Designing a minibinder against a DUF2787 domain-containing protein from Rheinheimera

Target sequence: MKTISSSKLPLNPELAEQLANFIPKSLADKSVVLNFRDSTYSPETGGYHPVEISLRLLTSNHWQISYITDFCFVGQGDFTELAKCLDFDVGQNVYQDLYQCSELSAGLEMFKLWQTNFMAYLKMEVFEITASKL

Starting binder sequence: QSSFIIFNHVFPEKIKTEESAKNALKPLKLFLKRAKKYGASEEDIKQIEEDIKKVEEILEELKK

Predicted complex (target, then binder):
């Protein structure tokens, strides 16, 4: 049975189960990065933010979240670029958004709200999802 | 020089229920509060407020 856990994020068990299901058997003994992408997301039309979830291998089929990053387009003058909108870095115990960086615990209210929406988006099947080894 | 940020949490073509609209508003409103607290530019705050307004308009339409 594949499992994903977190020591510091209030990870919903249903999300943990869904994330584990995205990891193919061929990566059972590897640290993994999950990438969630809405190909229609653009600065002009909006859409669903790309998400990257890094999973550190504890033992075969068992991972711990290393970080969760949500990205958004930001602009300056005539240019836009994809930037880290929210970053929950469990390994470094850091929460970061566009405007501040703090201890991870200061971001847990935002994490719970983010997680509720991300789970809904997964149910809506809005993302192309890929898994790759670290 | 000054910069602005394009916040596109908006997914209007995909928000179909009051619950989805209400849930989309919660992180946006918290993000706005944090942006103001930590000194985000007037342009950034305006963009976040516009995103919130778009979702609020969708919510009101869904209540009809």

All structures and binding changes here are computed by a model, and none is measured.

1. The first variant carries p.Gln1Pro and p.Tyr38Glu, and its predicted affinity worsens. Binder Gln1 only grazes target Gln76, and proline makes no lasting contact. Binder Tyr38, in the first helix, lies against target Tyr99 and Gln100. Glutamate reaches both, but trading an aromatic ring for a charge plausibly makes a poorer fit. Binder Ile6 also loses target Pro43. The starting design remains the incumbent, the best so far.

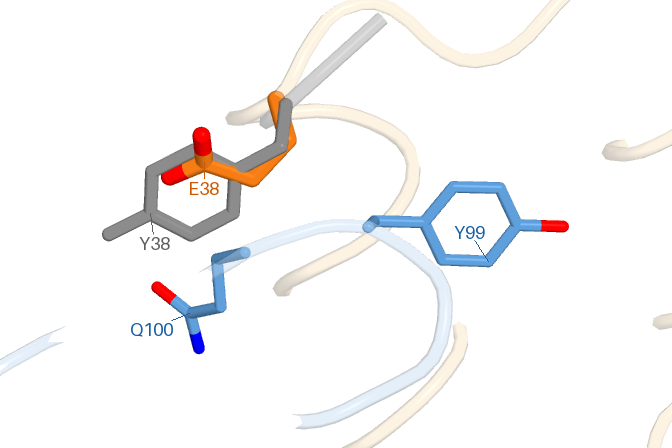
Close-up of p.Tyr38Glu with target Tyr99 and Gln100, showing the old side chain in gray, the new one in orange and target residues in blue. Here and below, any dashes link polar atoms that lie close in one sampled model; only those that persist from model to model count as bonds in the text.

2. In the variant with p.Ser3Asn and p.Phe31Glu, predicted binding is greatly diminished. Binder Ser3 merely brushes target Gly75 and Gln76, whereas Phe31, in the first helix, nestles against target Leu98, Tyr99 and Met110. The model cannot place the variant reliably, so its contacts are unknown. A carboxylate in that hydrophobic patch is the likelier cause, since burying an unpaired charge is costly.

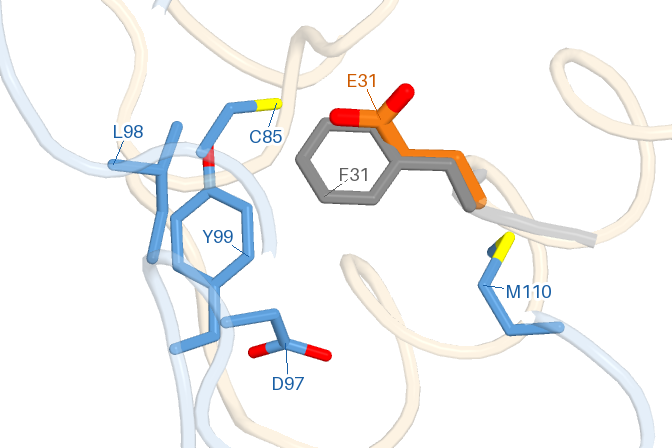
p.Phe31Glu laid onto the earlier pose, with target Leu98, Tyr99 and Met110.

3. The binder is altered by p.Pro27Trp and p.Ala40Val, and its modelled grip loosens sharply. In the incumbent, Pro27 of the first helix rests on target Leu113, and Ala40, in the loop after that helix, on target Tyr99. No dependable binding position emerges for the variant. Both replacements add bulk, so crowding at either site could be responsible.

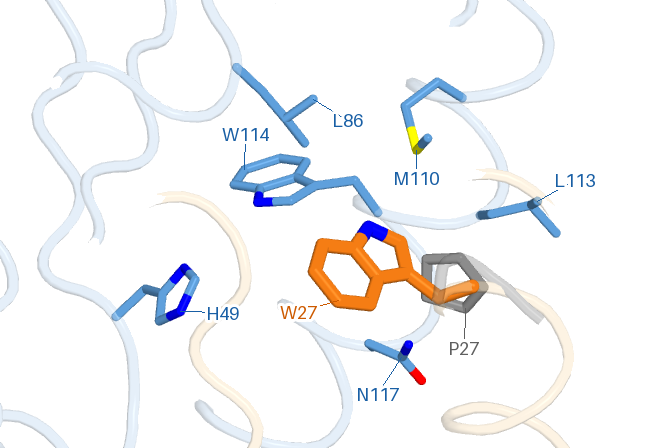
p.Pro27Trp laid onto the earlier pose, with target Leu86, Met110, Leu113 and Trp114.

4. With p.Asn23Ala and p.Ala40Glu, the binder is expected to bind far less tightly. Binder Asn23, in the first helix, has a hydrogen bond involving backbone with target Asn117, which alanine would not necessarily break. Glutamate at 40 brings length and charge to where a methyl group meets target Tyr99. The docking becomes uncertain, and neither mutation can be singled out.

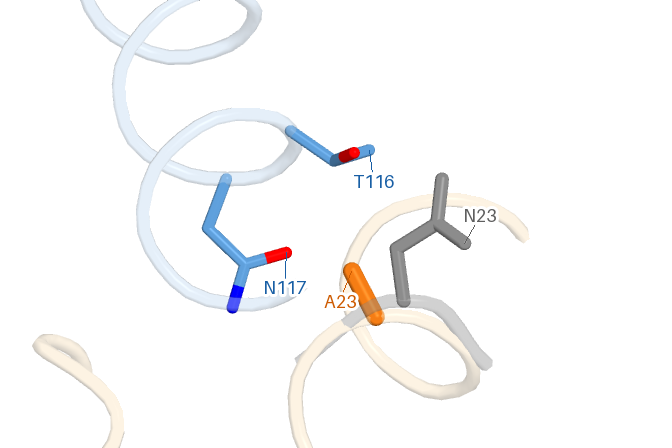
Close-up of p.Asn23Ala with target Thr116 and Asn117.

5. Computed for p.Ala24Ser and p.Arg34Pro: much weaker binding. Binder Ala24 hardly reaches target Asn117, while Arg34 donates a hydrogen bond to the backbone of target Ala106. Proline cannot supply that bond and, lacking an amide hydrogen, tends to disrupt a helix such as this one. That may be why the model finds no convincing arrangement for the complex.

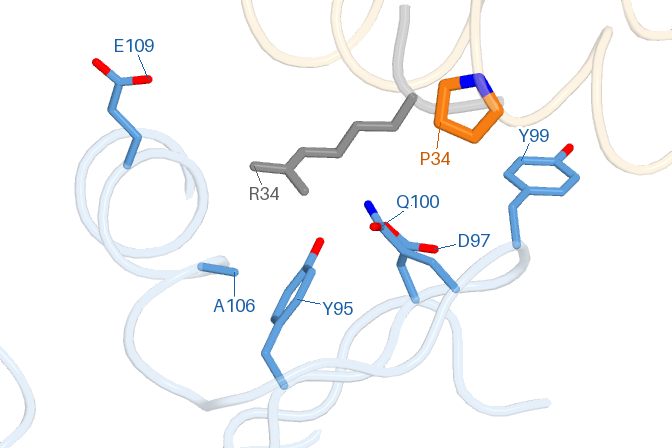
Close-up of p.Arg34Pro with target Asp97, Gln100, Ala106 and Glu109.

6. The pair p.Asn8Thr and p.Ala35Ile leaves the predicted hold much looser than the incumbent's. Asn8, in the binder's N-terminal loop, has a backbone-mediated hydrogen bond to target His49, but threonine only skims His49 and Gly47. Isoleucine at 35 still meets target Tyr99, yet binder Tyr38 loses that residue and Phe31 loses target Leu98. The branched side chain may be wedging its helical neighbours away.

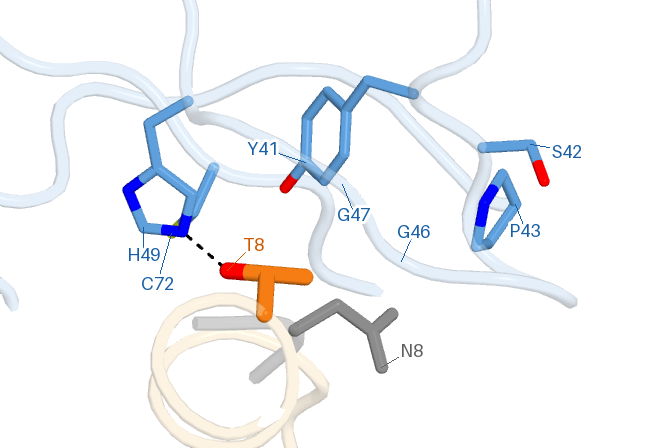
Close-up of p.Asn8Thr with target Pro43, Gly47 and His49.

7. Next come p.Asn8Phe and p.Lys14Leu, for which predicted affinity worsens greatly. Both lie in the binder's N-terminal loop, where Asn8 bonds to target His49 and Lys14 leans on target Tyr48. Two polar residues become hydrophobic, which could disturb how the loop sits. The modelled complex is too uncertain to test that idea.

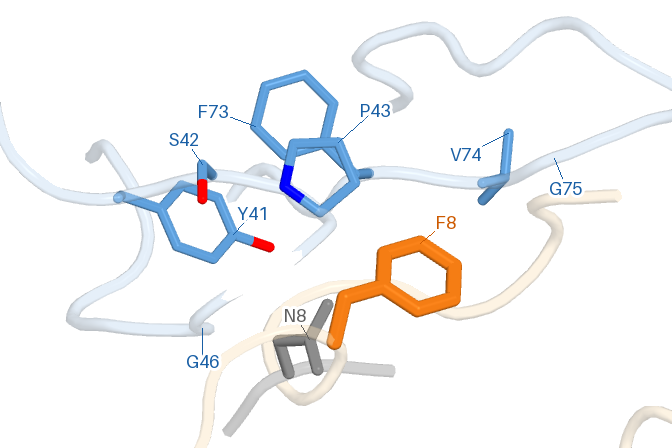
p.Asn8Phe laid onto the earlier pose, with target Tyr41, Pro43 and Phe73.

8. In the variant with p.Asn8Met and p.Leu30Ala, computed binding is severely diminished. Binder Leu30, in the first helix, covers target Glu109, Met110 and Leu113, and alanine is probably too short to span them. Methionine also replaces the asparagine that bonds to target His49. With no trustworthy placement for the variant, the two effects cannot be separated.

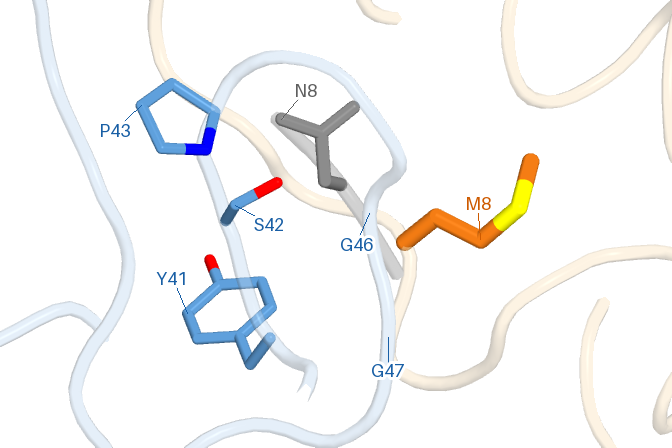
p.Asn8Met laid onto the earlier pose, with target Tyr41, Pro43 and Gly47.

9. The binder is altered by p.Phe11Met and p.Leu30Glu, and its predicted grip is greatly loosened. In the binder's loop, Met11 settles against target Gly46 and Gly47, where phenylalanine only grazes Gly47. Glu30 keeps target Met110 and Leu113 but loses Glu109, perhaps through repulsion between like charges. Binder Asp44, in the second helix, gives up its hydrogen bond and packing with target Tyr99, and Ile6 loses target Pro43. The local gain at 11 thus comes with losses across the interface.

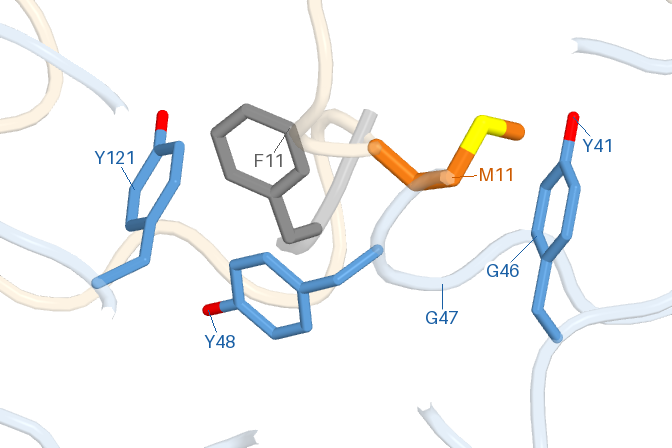
Close-up of p.Phe11Met with target Gly46, Gly47 and Tyr48.

10. With p.Asn23His and p.Arg34Val, the binder is expected to bind much less tightly. Binder His23 preserves the backbone hydrogen bond with target Asn117. Val34 loses the bond to target Ala106 and only brushes target Asp97 and Gln100. The binder shifts, gaining hydrogen bonds from its Ile5 to target His49 and its Tyr38 to target Gln100, while Ile6 and Pro27 leave target Pro43 and Leu113. The new bonds apparently do not compensate.

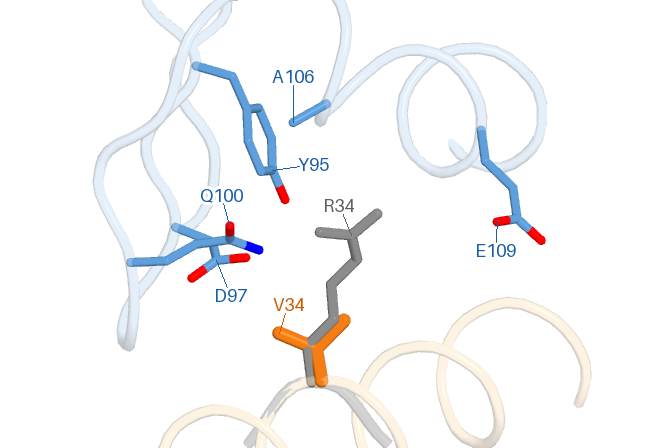
Close-up of p.Arg34Val with target Asp97, Gln100 and Ala106.

11. Computed for p.Ser2Glu and p.Lys26Glu: weaker binding. Binder Ser2 has only a glancing contact with target Gln76, and glutamate has no stable one. Lys26, in the first helix, lies along target Leu113, which Glu26 scarcely reaches. Lysine's long hydrocarbon stem probably suits leucine better, although the two added negative charges may also matter.

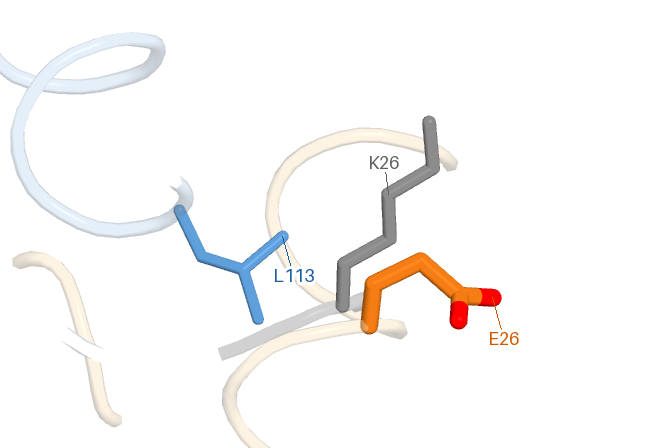
Close-up of p.Lys26Glu with target Leu113.

12. The pair p.Phe4Leu and p.Tyr38Leu leaves the modelled hold far looser than the incumbent's, with no reliable binding position. Binder Phe4 forms a main-chain hydrogen bond with target Gly75, which leucine could in principle keep. Tyr38 uses its side chain against target Tyr99 and Gln100, so losing that ring is the more natural suspect.

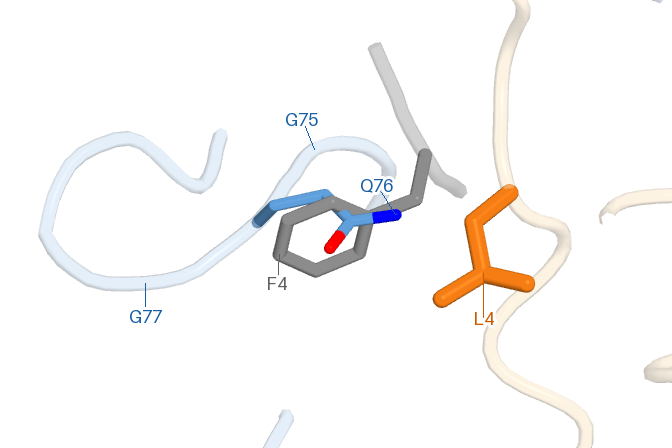
Close-up of p.Phe4Leu with target Gly75, Gln76 and Gly77.

13. The next variant carries p.Asn8Asp and p.Pro27Phe, and its predicted affinity improves. Binder Pro27 touches only target Leu113, whereas phenylalanine reaches Leu86, Met110, Leu113 and Trp114. Binder Phe31 exchanges target Leu98 for Cys85 and Leu86, and Asn23 gains target Thr116. Against this, Asp8 loses the hydrogen bond to target His49, and binder Arg34 loses its bond to target Ala106. Filling the hydrophobic pocket is the likely gain, though it is not isolated. The tryptophan in variant 3 may have been too large, or undone by its partner mutation. This variant becomes the incumbent.

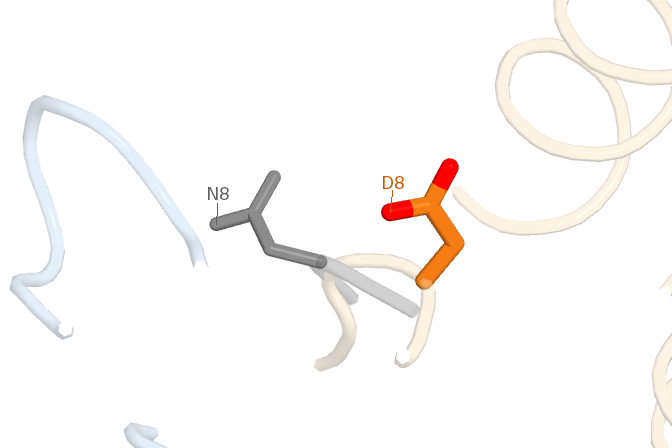
Close-up of p.Asn8Asp, with the old binder laid onto the new pose and no target residue near enough to be drawn.

14. In the variant with p.Phe11Val and p.Ala40Trp, predicted binding is greatly diminished and the docking is unresolved. In the new incumbent, Phe11 lies across target Thr45, Gly46 and Gly47, a stretch that valine may be too small to cover. Tryptophan is the third larger residue tried where binder Ala40 meets target Tyr99. All three accompany large predicted losses, suggesting little room, though each comes with a second mutation.

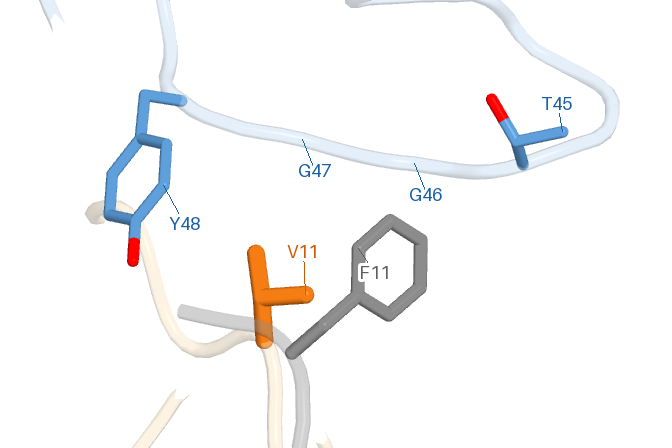
Close-up of p.Phe11Val with target Thr45, Gly46, Gly47 and Tyr48.

15. The binder is altered by p.Phe27Met and p.Tyr38Asp, and its computed grip loosens. Binder Met27 retains target Met110, Leu113 and Trp114 but misses Leu86, and Asp38 retains target Tyr99 but misses Gln100. Binder Leu30 loses target Leu113, and Asp44 its hydrogen bond to target Tyr99. New contacts from binder Asn23, Phe31 and Arg34 to target Asn117, Asp97 and Tyr95, respectively, seem not to make up for the two missing rings.

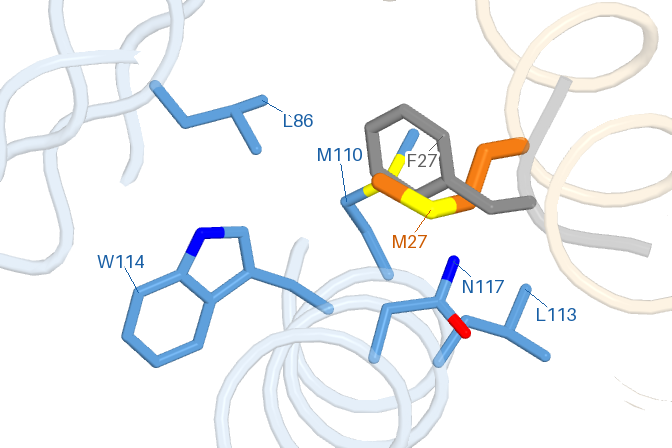
Close-up of p.Phe27Met with target Leu86, Met110, Leu113 and Trp114.

16. With p.Phe7Asp and p.Lys26Arg, the binder is expected to bind less tightly. Position 7 in the binder's loop is now marginal: phenylalanine grazes target His49, and aspartate grazes target Gly47. Arg26 lies on target Leu113 as lysine does. Binder Asn23 gains a hydrogen bond to target Asn117, while Phe31 loses target Leu86. These small changes do not clearly explain the result.

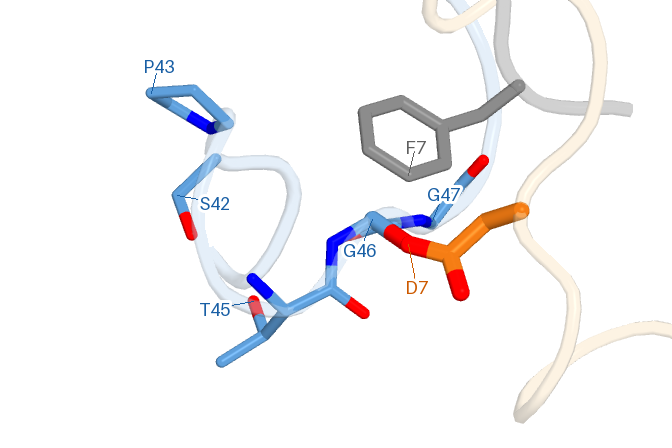
Close-up of p.Phe7Asp with target Pro43, Thr45 and Gly47.

17. Computed for p.His9Tyr and p.Ala24Lys: tighter binding. In the incumbent, His9 rests on target Tyr121. Tyr9 instead lies against target Gly47 and forms a main-chain hydrogen bond with it. Lys24 reaches from the binder's first helix to hydrogen-bond with Tyr121, where alanine only brushes target Asn117. Binder Ile6 gains packing and a main-chain bond with target Phe73, and Asp8 now bonds to target His49. The two mutations may cooperate, with lysine taking over Tyr121 as the loop finds a better seat. Both are carried into the new incumbent.

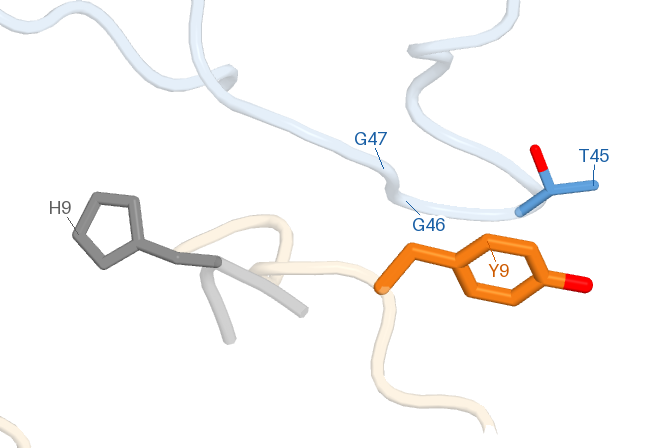
Close-up of p.His9Tyr, with the old binder laid onto the new pose, beside target Thr45, Gly46 and Gly47.

18. The pair p.Tyr9Phe and p.Tyr38Glu leaves the predicted hold looser than the incumbent's. Binder Phe9 loses the main-chain bond and only skims target Gly47 and Tyr48, while Asp8 comes away from target His49. The missing hydroxyl is not part of that main-chain bond, so any effect is presumably indirect. Binder Glu38 still touches target Tyr99 and Gln100, and Arg34 regains its bond to target Ala106. Since p.Tyr38Glu also features in variant 1, it may account for some of the loss.

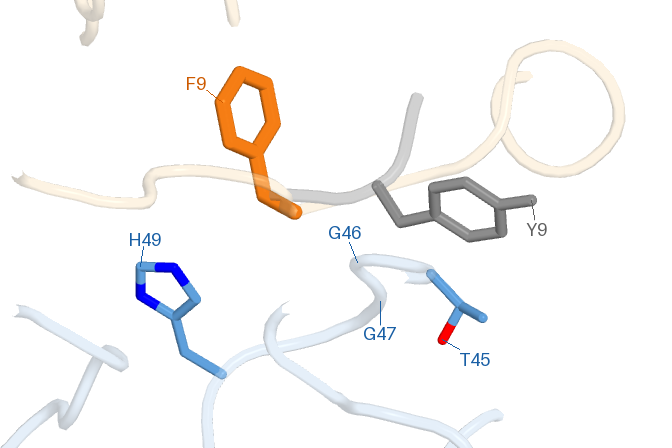
Close-up of p.Tyr9Phe with target Gly46, Gly47 and His49.

19. The next variant carries p.Phe4Leu and p.Ser20Gln, and its predicted affinity is roughly maintained. Binder Leu4 keeps the main-chain bond to target Gly75. Gln20, in the first helix, just reaches target Ala120 and Met124, where serine has no lasting contact. Binder Asp8 gains target Gly47 and Tyr48, while Tyr9 loses its bond to Gly47. The tolerance of Leu4 points toward p.Tyr38Leu as the trouble in variant 12, although the background differs. The incumbent stays.

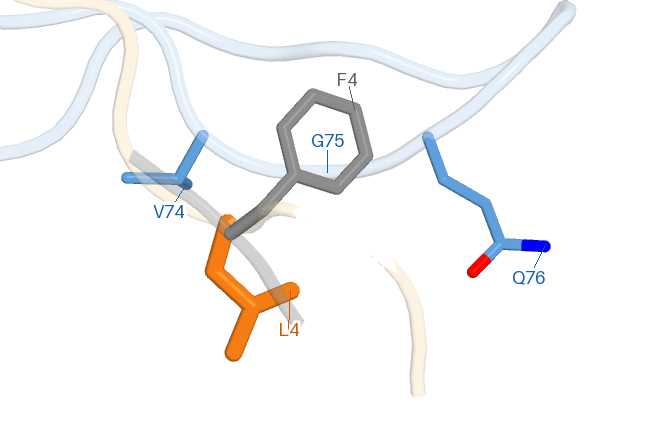
Close-up of p.Phe4Leu with target Val74, Gly75 and Gln76.

The best design overall is variant 17, which carries p.Asn8Asp, p.His9Tyr, p.Ala24Lys and p.Pro27Phe. It has a confidently modelled interface and is predicted to bind more tightly than the starting design.

Final binder sequence: QSSFIIFDYVFPEKIKTEESAKNKLKFLKLFLKRAKKYGASEEDIKQIEEDIKKVEEILEELKK

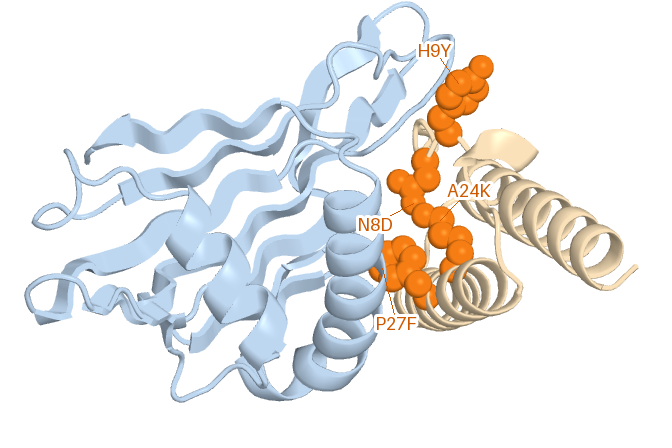
The final complex, with the target in pale blue, the binder in pale orange and side chains that differ from the start as orange spheres.

Because every variant changes two residues, preferences at single positions remain inferences. The predictions favor a hydrophobic face on the binder's first helix, with phenylalanine at 27 and 31 and leucine at 30 covering the patch formed by target Cys85, Leu86, Met110, Leu113 and Trp114. Around target Tyr99, they favor small residues at binder positions 35 and 40, tyrosine at 38 and a hydrogen-bonding aspartate at 44. Long basic side chains suit the margins: binder Lys24 bonds to target Tyr121, Lys26 lies along target Leu113, and Arg34 forms a salt bridge with target Asp97 in the final model.

In the binder's N-terminal loop, the predictions favor main-chain hydrogen bonds from positions 4, 6 and 9 to target Gly75, Phe73 and Gly47, with tyrosine at 9 and aspartate at 8 to meet target His49. Position 4 appears to accept either phenylalanine or leucine. The models disfavor variants with acidic residues at binder positions 26, 30, 31 or 38, added bulk at 35 or 40, large hydrophobic residues at 8, or proline or valine in place of Arg34.